Mutating a minibinder against an Apple domain-containing protein

The target was an Apple domain-containing protein from Adineta steineri.

Target sequence: MYYLCANNFIIENGQLFNNFKYQCYSDSSLIAQIFVRSNILCAAECINNPNCRTTTHNKLNQSCLMYTEFSTIGQLISNNNTVIFESQVPRSCANWTVQNNVDYPGDDIAELVGLTLNECRQWCNLTVNCVGFSYSNGTPPTKCWMKKVINFVNFINSTDVLFYRCY

Starting binder sequence: MSSRPLTLEERIEVLKIIAKALGFELTVTVDEEKKKVNFIIYNPKSGKELSISMKKDIFLLQPLNPKYFKKVSKELEKILK

The predicted pose of the binder on its target:
Amino acid sequence: MYYLCANNFIIENGQLFNNFKYQCYSDSSLIAQIFVRSNILCAAECINNPNCRTTTHNKLNQSCLMYTEFSTIGQLISNNNTVIFESQVPRSCANWTVQNNVDYPGDDIAELVGLTLNECRQWCNLTVNCVGFSYSNGTPPTKCWMKKVINFVNFINSTDVLFYRCY
Amino acid sequence: MSSRPLTLEERIEVLKIIAKALGFELTVTVDEEKKKVNFIIYNPKSGKELSISMKKDIFLLQPLNPKYFKKVSKELEKILK
Repeated sequence: MYYLCANNFIIENGQLFNNFKYQCYSDSSLIAQIFVRSNILCAAECINNPNCRTTTHNKLNQSCLMYTEFSTIGQLISNNNTVIFESQVPRSCANWTVQNNVDYPGDDIAELVGLTLNECRQWCNLTVNCVGFSYSNGTPPTKCWMKKVINFVNFINSTDVLFYRCY
Repeated sequence: MSSRPLTLEERIEVLKIIAKALGFELTVTVDEEKKKVNFIIYNPKSGKELSISMKKDIFLLQPLNPKYFKKVSKELEKILK
């Protein structure tokens, strides 16, 4: 009964990846290590932390590692004793990288027409799962595409496109 | 009061109420083949409009609390004034 209620709360606010641990792209993305009895408690701590996006819980030592990165940025490594949680609670992005004349086509979760760059950025902060966006202003109307995941293998040079990524 | 997730239709109705309160006209089209929801928000006073196409599953995940709607309303007013 309690597990069902807690599990629904976690599923409504994120996603679990059983038998994986998260290997971060940047060492500076690690916010904290805390110790909690379950992966559900580890996920709940992440949901309540405005900077947390990805966790790894280890059931053997009760370690809960919390990261600022979305799980698609780093690597998911198979491990029988760990569970990843990725928060999908909308968050204001504190830091953006920008790549000029770059795009990663595909995997758009939303398309918006007629926005300025700053409006696209603010809308990404309001869109659940938005990890970044591409912005095109070469030919009116301007467009931006919100991304849930960035497939780095799809890199292209794209004139008059800016690619913003939250980190 | 809702103890269950709202349906697609209920969520659209909430957005229509918010748009009307702002003086905007909201048109919603659901594309079941592509599993997308399309929004056109129009301000008849300014003649400006905003077009959004969002995946249906992402729309169903958006928050439903007043704090979130206040932020959305402020952005819509800025865009459509």

Every structure here was computed, and every verdict on binding came from a prediction about the interface rather than from a measurement.

1. The first candidate had isoleucine in place of Met54, which lay against target Ala110, and alanine in place of Lys71, which touched target Leu126. With these mutations, the starting binder was predicted to be outperformed, and the candidate became the parent sequence. Ile54 kept the Ala110 contact, Ala71 only grazed Leu126, and binder Tyr68 lost its hydrogen bond to the Leu126 backbone. The contacts did not explain the gain, though isoleucine's preference for strands may have suited position 54, in strand 3.

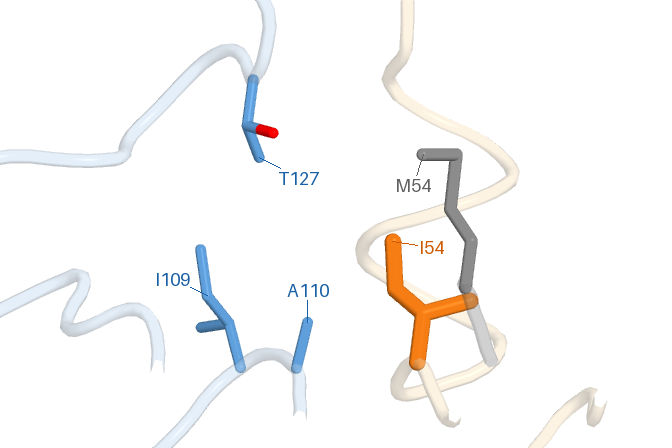
Isoleucine in place of Met54 beside target Ile109 and Ala110, with the old side chain gray, the new one orange and target residues blue. These views use one predicted model apiece and draw its polar contacts as dashes; only those that persist from model to model count as bonds in the text.

2. This candidate put asparagine in place of Glu49, threonine in place of Ile52 and proline in place of Leu61. Ile52 had rested on target Leu112 and Trp123, while the other two made only glancing contacts. The computed outcome was strongly negative for binding, and no reliable placement on the target emerged. Threonine may have weakened a hydrophobic contact, or proline may have disturbed the binder's helix 2.

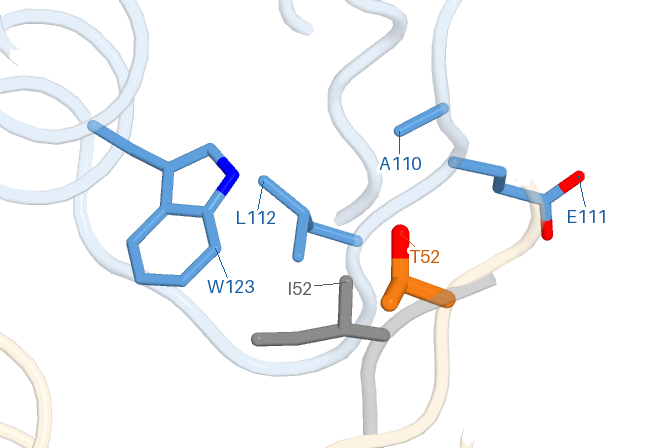
Threonine in place of Ile52, near target Leu112 and Trp123.

3. Next came tyrosine in place of Ile58, valine in place of Leu76 and histidine in place of Lys78. The old residues had touched target Ile109, Trp123 and, faintly, Glu119, respectively. All told, predicted binding was about the same, and the parent sequence stayed. Those contacts persisted, and Tyr58 added a hydrogen bond to target Lys148. Gains and losses in packing nearby suggested a rearrangement with no net benefit.

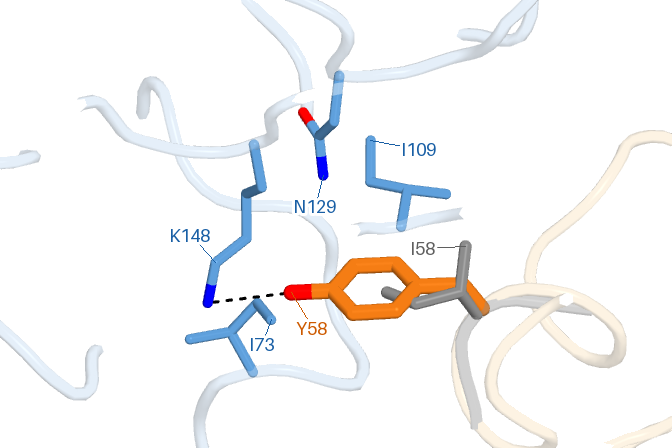
Tyrosine in place of Ile58, near target Ile109 and Lys148, with the old binder laid onto the new pose.

4. The mutations were glutamate in place of Ser2, methionine in place of Tyr68 and lysine in place of Ile79. Ser2 had no steady partner, Tyr68 touched target Pro90, and Ile79 sat against target Leu115, Glu119 and Trp123. The modeled complex suggested looser binding than the parent sequence gave. Glu2 remained free and Met68 kept Pro90. Lys79 kept Leu115 and formed a salt bridge with Glu119 and a hydrogen bond to the target's Gly114 backbone, but lost Trp123. The polar bonds may not have repaid that lost packing.

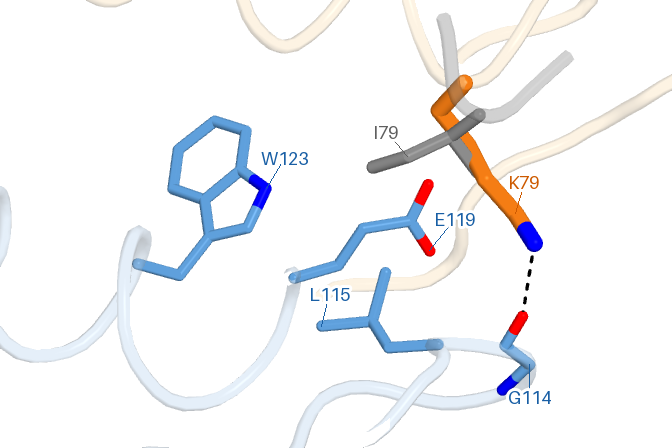
Lysine in place of Ile79, among target Gly114, Leu115, Glu119 and Trp123.

5. Isoleucine in place of Tyr68 and valine in place of Ile79 altered the same contacts, with target Pro90 and with the target patch around Leu115. The candidate probably bound far worse than the parent sequence, according to a prediction that found no dependable pose. Valine may have been too short for the patch, and both new residues branch near the backbone, which could have been unfavorable in helix 3.

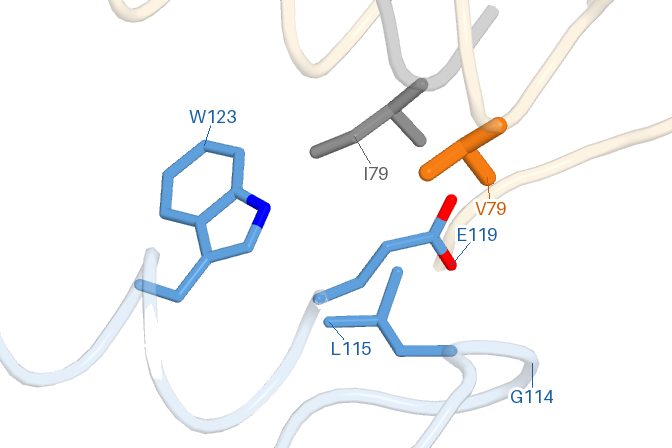
Valine in place of Ile79, facing target Leu115, Glu119 and Trp123.

6. This candidate carried lysine in place of Leu61, which had brushed target Gln88, and leucine in place of Glu75, which lay on target Trp123 and Leu126. It was predicted to outperform the parent sequence, and both mutations were carried forward. Leu75 packed against target Gln122 and Trp123, while Lys61 came near the like charge of target Lys148. Since that pairing should repel, the likelier benefit was replacing a carboxylate with hydrocarbon beside Trp123, although neither mutation was tested alone.

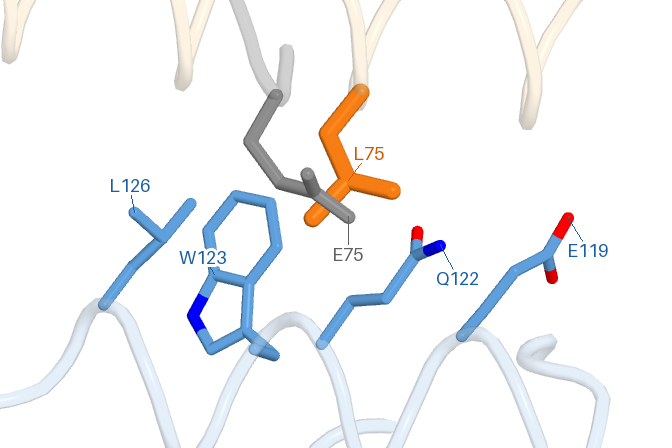
Leucine in place of Glu75, beside target Gln122, Trp123 and Leu126.

7. Glycine went in place of Pro63, a loop residue touching target Pro90, and arginine in place of Ile79, the partner of target Leu115, Glu119 and Trp123. Computed against the parent sequence, the result was a large loss of binding, with no trustworthy complex. Glycine could have slackened the loop, and arginine brought a long, charged side chain to a largely hydrophobic site.

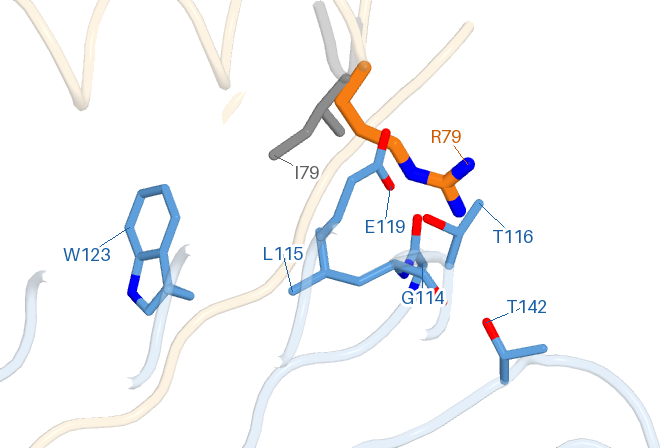
Arginine in place of Ile79, near target Leu115, Glu119 and Trp123, with the candidate laid onto the earlier design's pose.

8. The next set was valine in place of Ile58, tyrosine in place of Gln62 and tyrosine in place of Leu75. On the target, Ile58 had touched Ile109, Gln62 had touched Val128, and Leu75 had met Gln122 and Trp123. Overall, the candidate was expected to bind much more weakly. Its position was too uncertain to read contacts from, but crowding by either tyrosine, or valine's shorter reach, was a plausible cause.

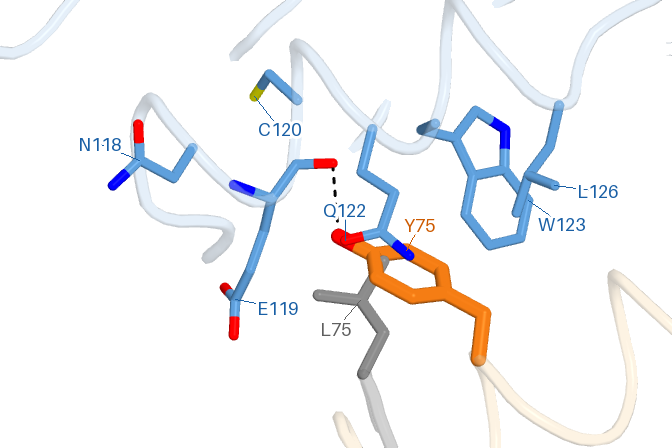
Tyrosine in place of Leu75, near target Glu119, Gln122, Trp123 and Leu126.

9. Leucine in place of Val72 accompanied tyrosine in place of Ile79. Val72 had only skimmed target Trp123 and Leu126, whereas Ile79 pressed on target Leu115, Glu119 and Trp123. Modeling suggested greatly loosened binding and gave no convincing arrangement of the two proteins. Enlarging two side chains on the same face of helix 3 may have kept it from seating.

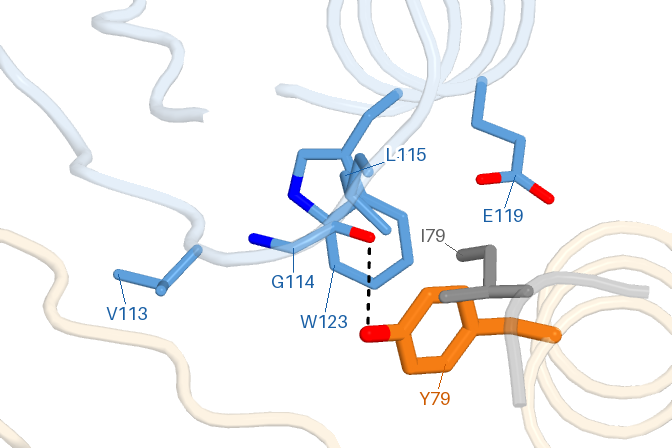
Tyrosine in place of Ile79, beside target Leu115, Glu119 and Trp123.

10. A single mutation placed serine in place of Val72, at the fringe of target Trp123 and Leu126. By prediction, this candidate probably bound worse than the parent sequence. Ser72 retained only a faint contact with Leu126, although binder Gln62 gained a hydrogen bond to that residue's backbone. Valine evidently contributed despite its light touch, perhaps by completing the hydrophobic surroundings of Trp123 or supporting the binder's own fold.

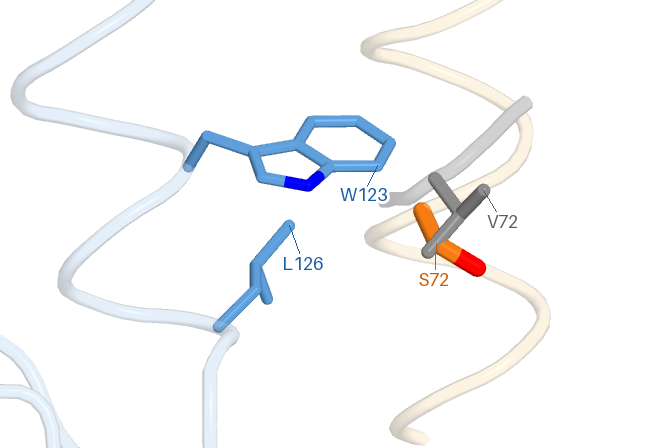
Serine in place of Val72, next to target Trp123 and Leu126.

11. This candidate had aspartate in place of Leu50, phenylalanine in place of Lys61 and arginine in place of Leu75. Leu50 had covered target Leu115, Lys61 lay near target Lys148, and Leu75 touched target Gln122 and Trp123. The parent sequence was predicted to remain by far the better binder, and the candidate found no settled pose. Putting charges at two hydrophobic contacts probably outweighed any relief from separating the lysines.

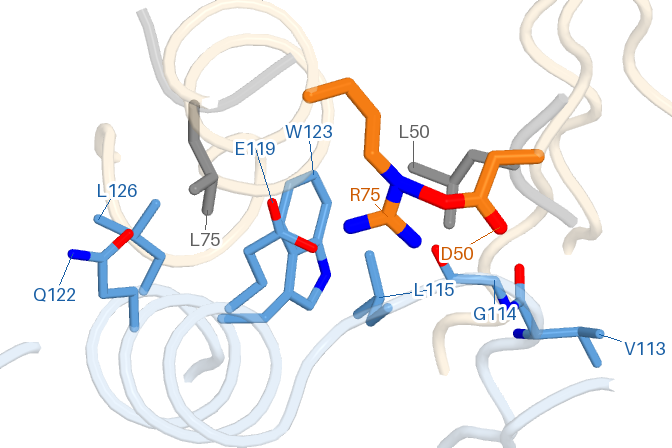
Arginine in place of Leu75 and aspartate in place of Leu50, near target Leu115, Gln122 and Trp123, with the candidate laid onto the earlier design's pose.

12. Lysine in place of Ile52, which rested on target Leu112 and Trp123, was paired with glutamate in place of Val72, which grazed target Trp123 and Leu126. The computed effect on binding was sharply negative. No reliable interface was available to inspect, but burying either charge near Trp123 would have meant stripping away its water, a likely penalty.

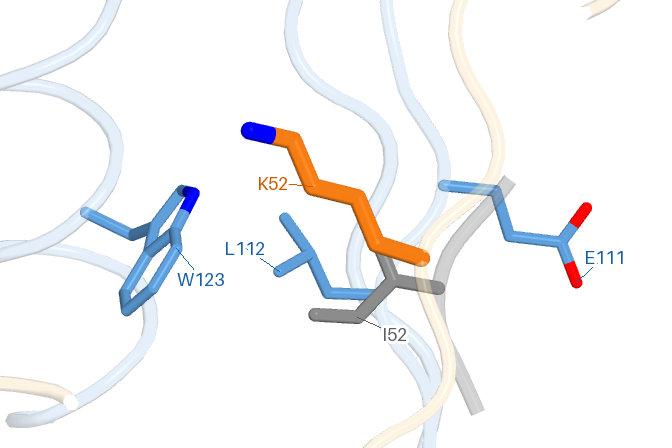
Lysine in place of Ile52, beside target Glu111, Leu112 and Trp123.

13. The mutations were valine in place of Ile52, phenylalanine in place of Lys55 and valine in place of Leu75. Ile52 and Leu75 had both touched target Trp123, along with Leu112 and Gln122, respectively. Lys55 had packed against target Ile109 and shared a backbone hydrogen bond with it. Taken together, they gave much weaker predicted binding and an unresolved placement. Two shorter side chains may have left Trp123 poorly covered, though Phe55 could also have contributed.

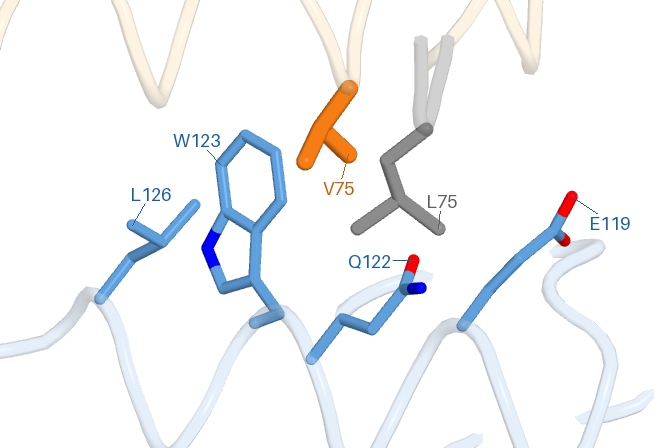
Valine in place of Leu75, facing target Gln122, Trp123 and Leu126.

14. Glutamate went in place of Gln62, which touched target Val128, and phenylalanine in place of Leu75, which touched target Gln122 and Trp123. The modeled complex pointed to looser binding. Phe75 added target Glu119 and Leu126 to those contacts, and binder Val72 closed on Trp123, but Glu62 had no steady partner. Binder Ile54 and Tyr68 also lost their packing on target Ala110 and Leu126. The larger ring may have gained local contact at the expense of the wider fit, or the charged loop residue may have been responsible.

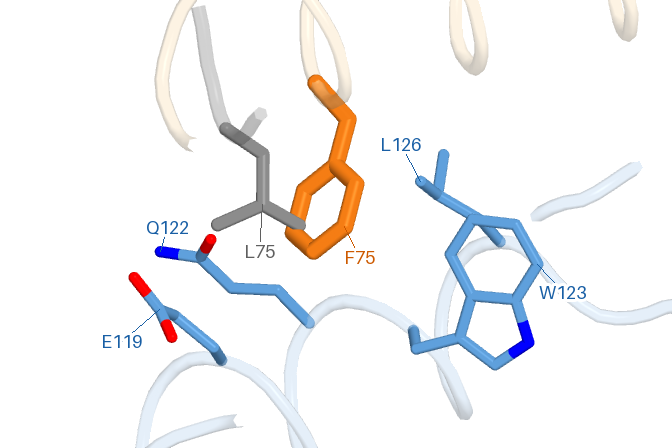
Phenylalanine in place of Leu75, among target Glu119, Gln122, Trp123 and Leu126.

15. This candidate combined arginine in place of Ile54, which sat on target Ala110, with leucine in place of Ala71, which scarcely reached target Leu126. It probably bound far worse, judging from a prediction that could not place it securely. Arginine seemed poorly suited to the small nonpolar contact at Ala110, but its effect could not be separated from that of Leu71.

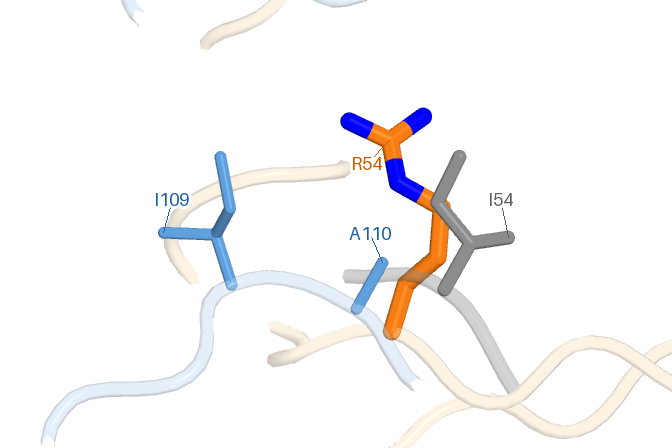
Arginine in place of Ile54, beside target Ile109 and Ala110.

16. Serine in place of Leu50, tryptophan in place of Ser53 and glutamine in place of Leu76 came together. The leucines had contacted target Leu115 and Trp123, respectively, and Ser53 had paired backbones with target Glu111. With these mutations, the candidate was predicted to fall far behind the parent sequence and had no well-defined pose. Making two hydrophobic contacts polar was a likely cause, and bulky Trp53 might also have hindered strand pairing.

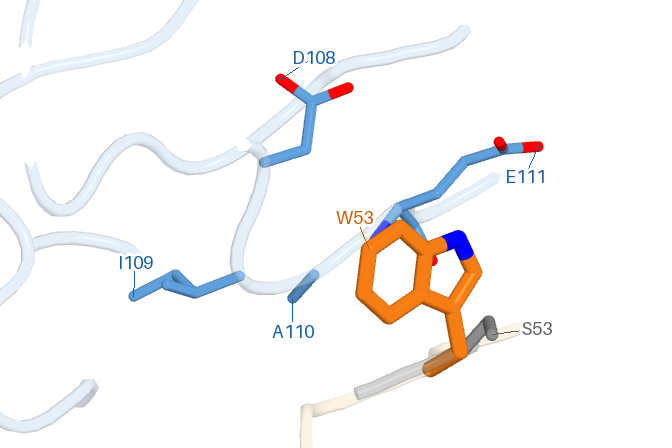
Tryptophan in place of Ser53, near target Ile109, Ala110 and Glu111, with the candidate laid onto the earlier design's pose.

17. This candidate had threonine in place of Glu49, methionine in place of Leu64 and glutamine in place of Lys78. Glu49 had brushed target Val113 and Gly114, Leu64 had no steady partner, and Lys78 had brushed target Glu119 and Gln122. The computed outcome was positive for binding, and the candidate became the parent sequence. Thr49 still grazed Val113, Met64 stayed clear of the target, and Gln78 kept the same faint contacts. Nothing in these contacts accounted for the improvement.

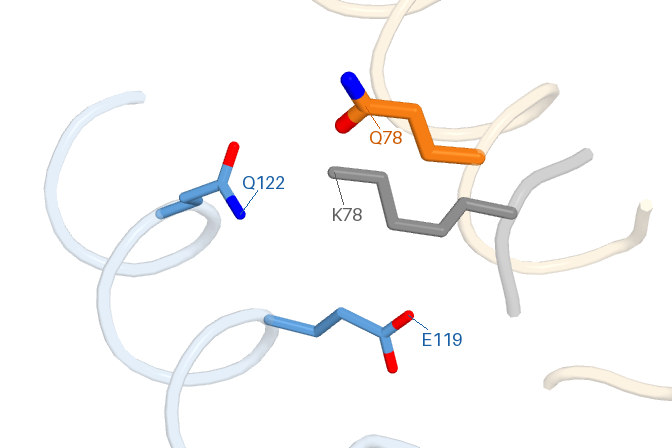
Glutamine in place of Lys78, near target Glu119 and Gln122.

18. The sole mutation was tryptophan in place of Ile52, which lay against target Leu112 and Trp123. All told, the candidate was predicted to bind more strongly than the parent sequence, and it was kept. Trp52 held both partners, binder Leu50 gained contact with Trp123, and binder Gln62 hydrogen-bonded to the backbone of target Leu126, though binder Tyr68 no longer packed there. The broad indole ring probably filled this hydrophobic site more completely than isoleucine had.

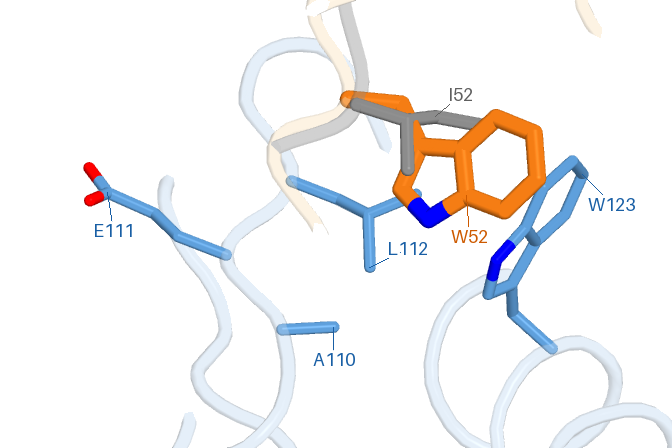
Tryptophan in place of Ile52, beside target Leu112 and Trp123.

Candidate 18 was the best design overall, with a confidently modeled interface and far better predicted binding than the start. It carried Thr49, Trp52, Ile54, Lys61, Met64, Ala71, Leu75 and Gln78 as its new residues.

Final binder sequence: MSSRPLTLEERIEVLKIIAKALGFELTVTVDEEKKKVNFIIYNPKSGKTLSWSIKKDIFLKQPMNPKYFKAVSKLLEQILK

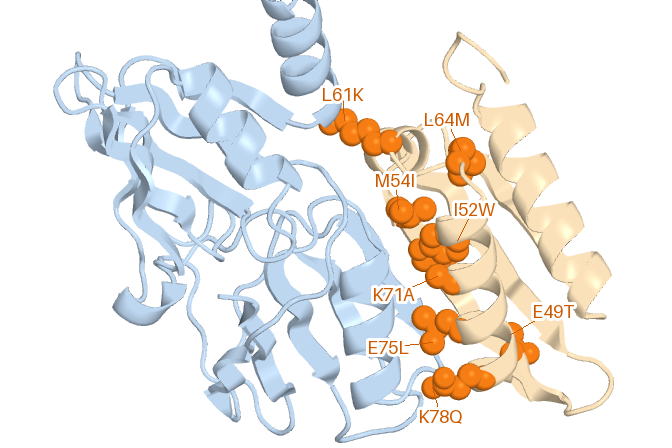
The whole final complex, with the target pale blue, the binder pale orange and side chains that differ from the start as orange spheres.

The predictions favored a binder that paired a strand with the target and surrounded target Trp123 with hydrophobic side chains. Binder Ser51, Ser53 and Lys55 supplied backbone hydrogen bonds to target Val113, Glu111 and Ile109. The alternating positions suited nonpolar residues: Leu50 against target Leu115 and Trp123, a large aromatic at 52 against target Leu112 and Trp123, and Ile54 against target Ala110. Binder Ile58, Gln62 and Pro63 extended the interface to target Ile109, Val128 and Pro90.

On the binder's helix 3, the predictions favored aliphatic residues of particular sizes: valine at 72, leucine at 75 and 76, and isoleucine at 79. They disfavored candidates that made the hydrophobic strand or helix positions polar or charged, even when a salt bridge formed, as well as those that shortened residue 52 or put valine or an aromatic ring at 75 or 79. Only the preferences for tryptophan over isoleucine at 52 and valine over serine at 72 rested on single mutations, and the others were inferred from mutations made together.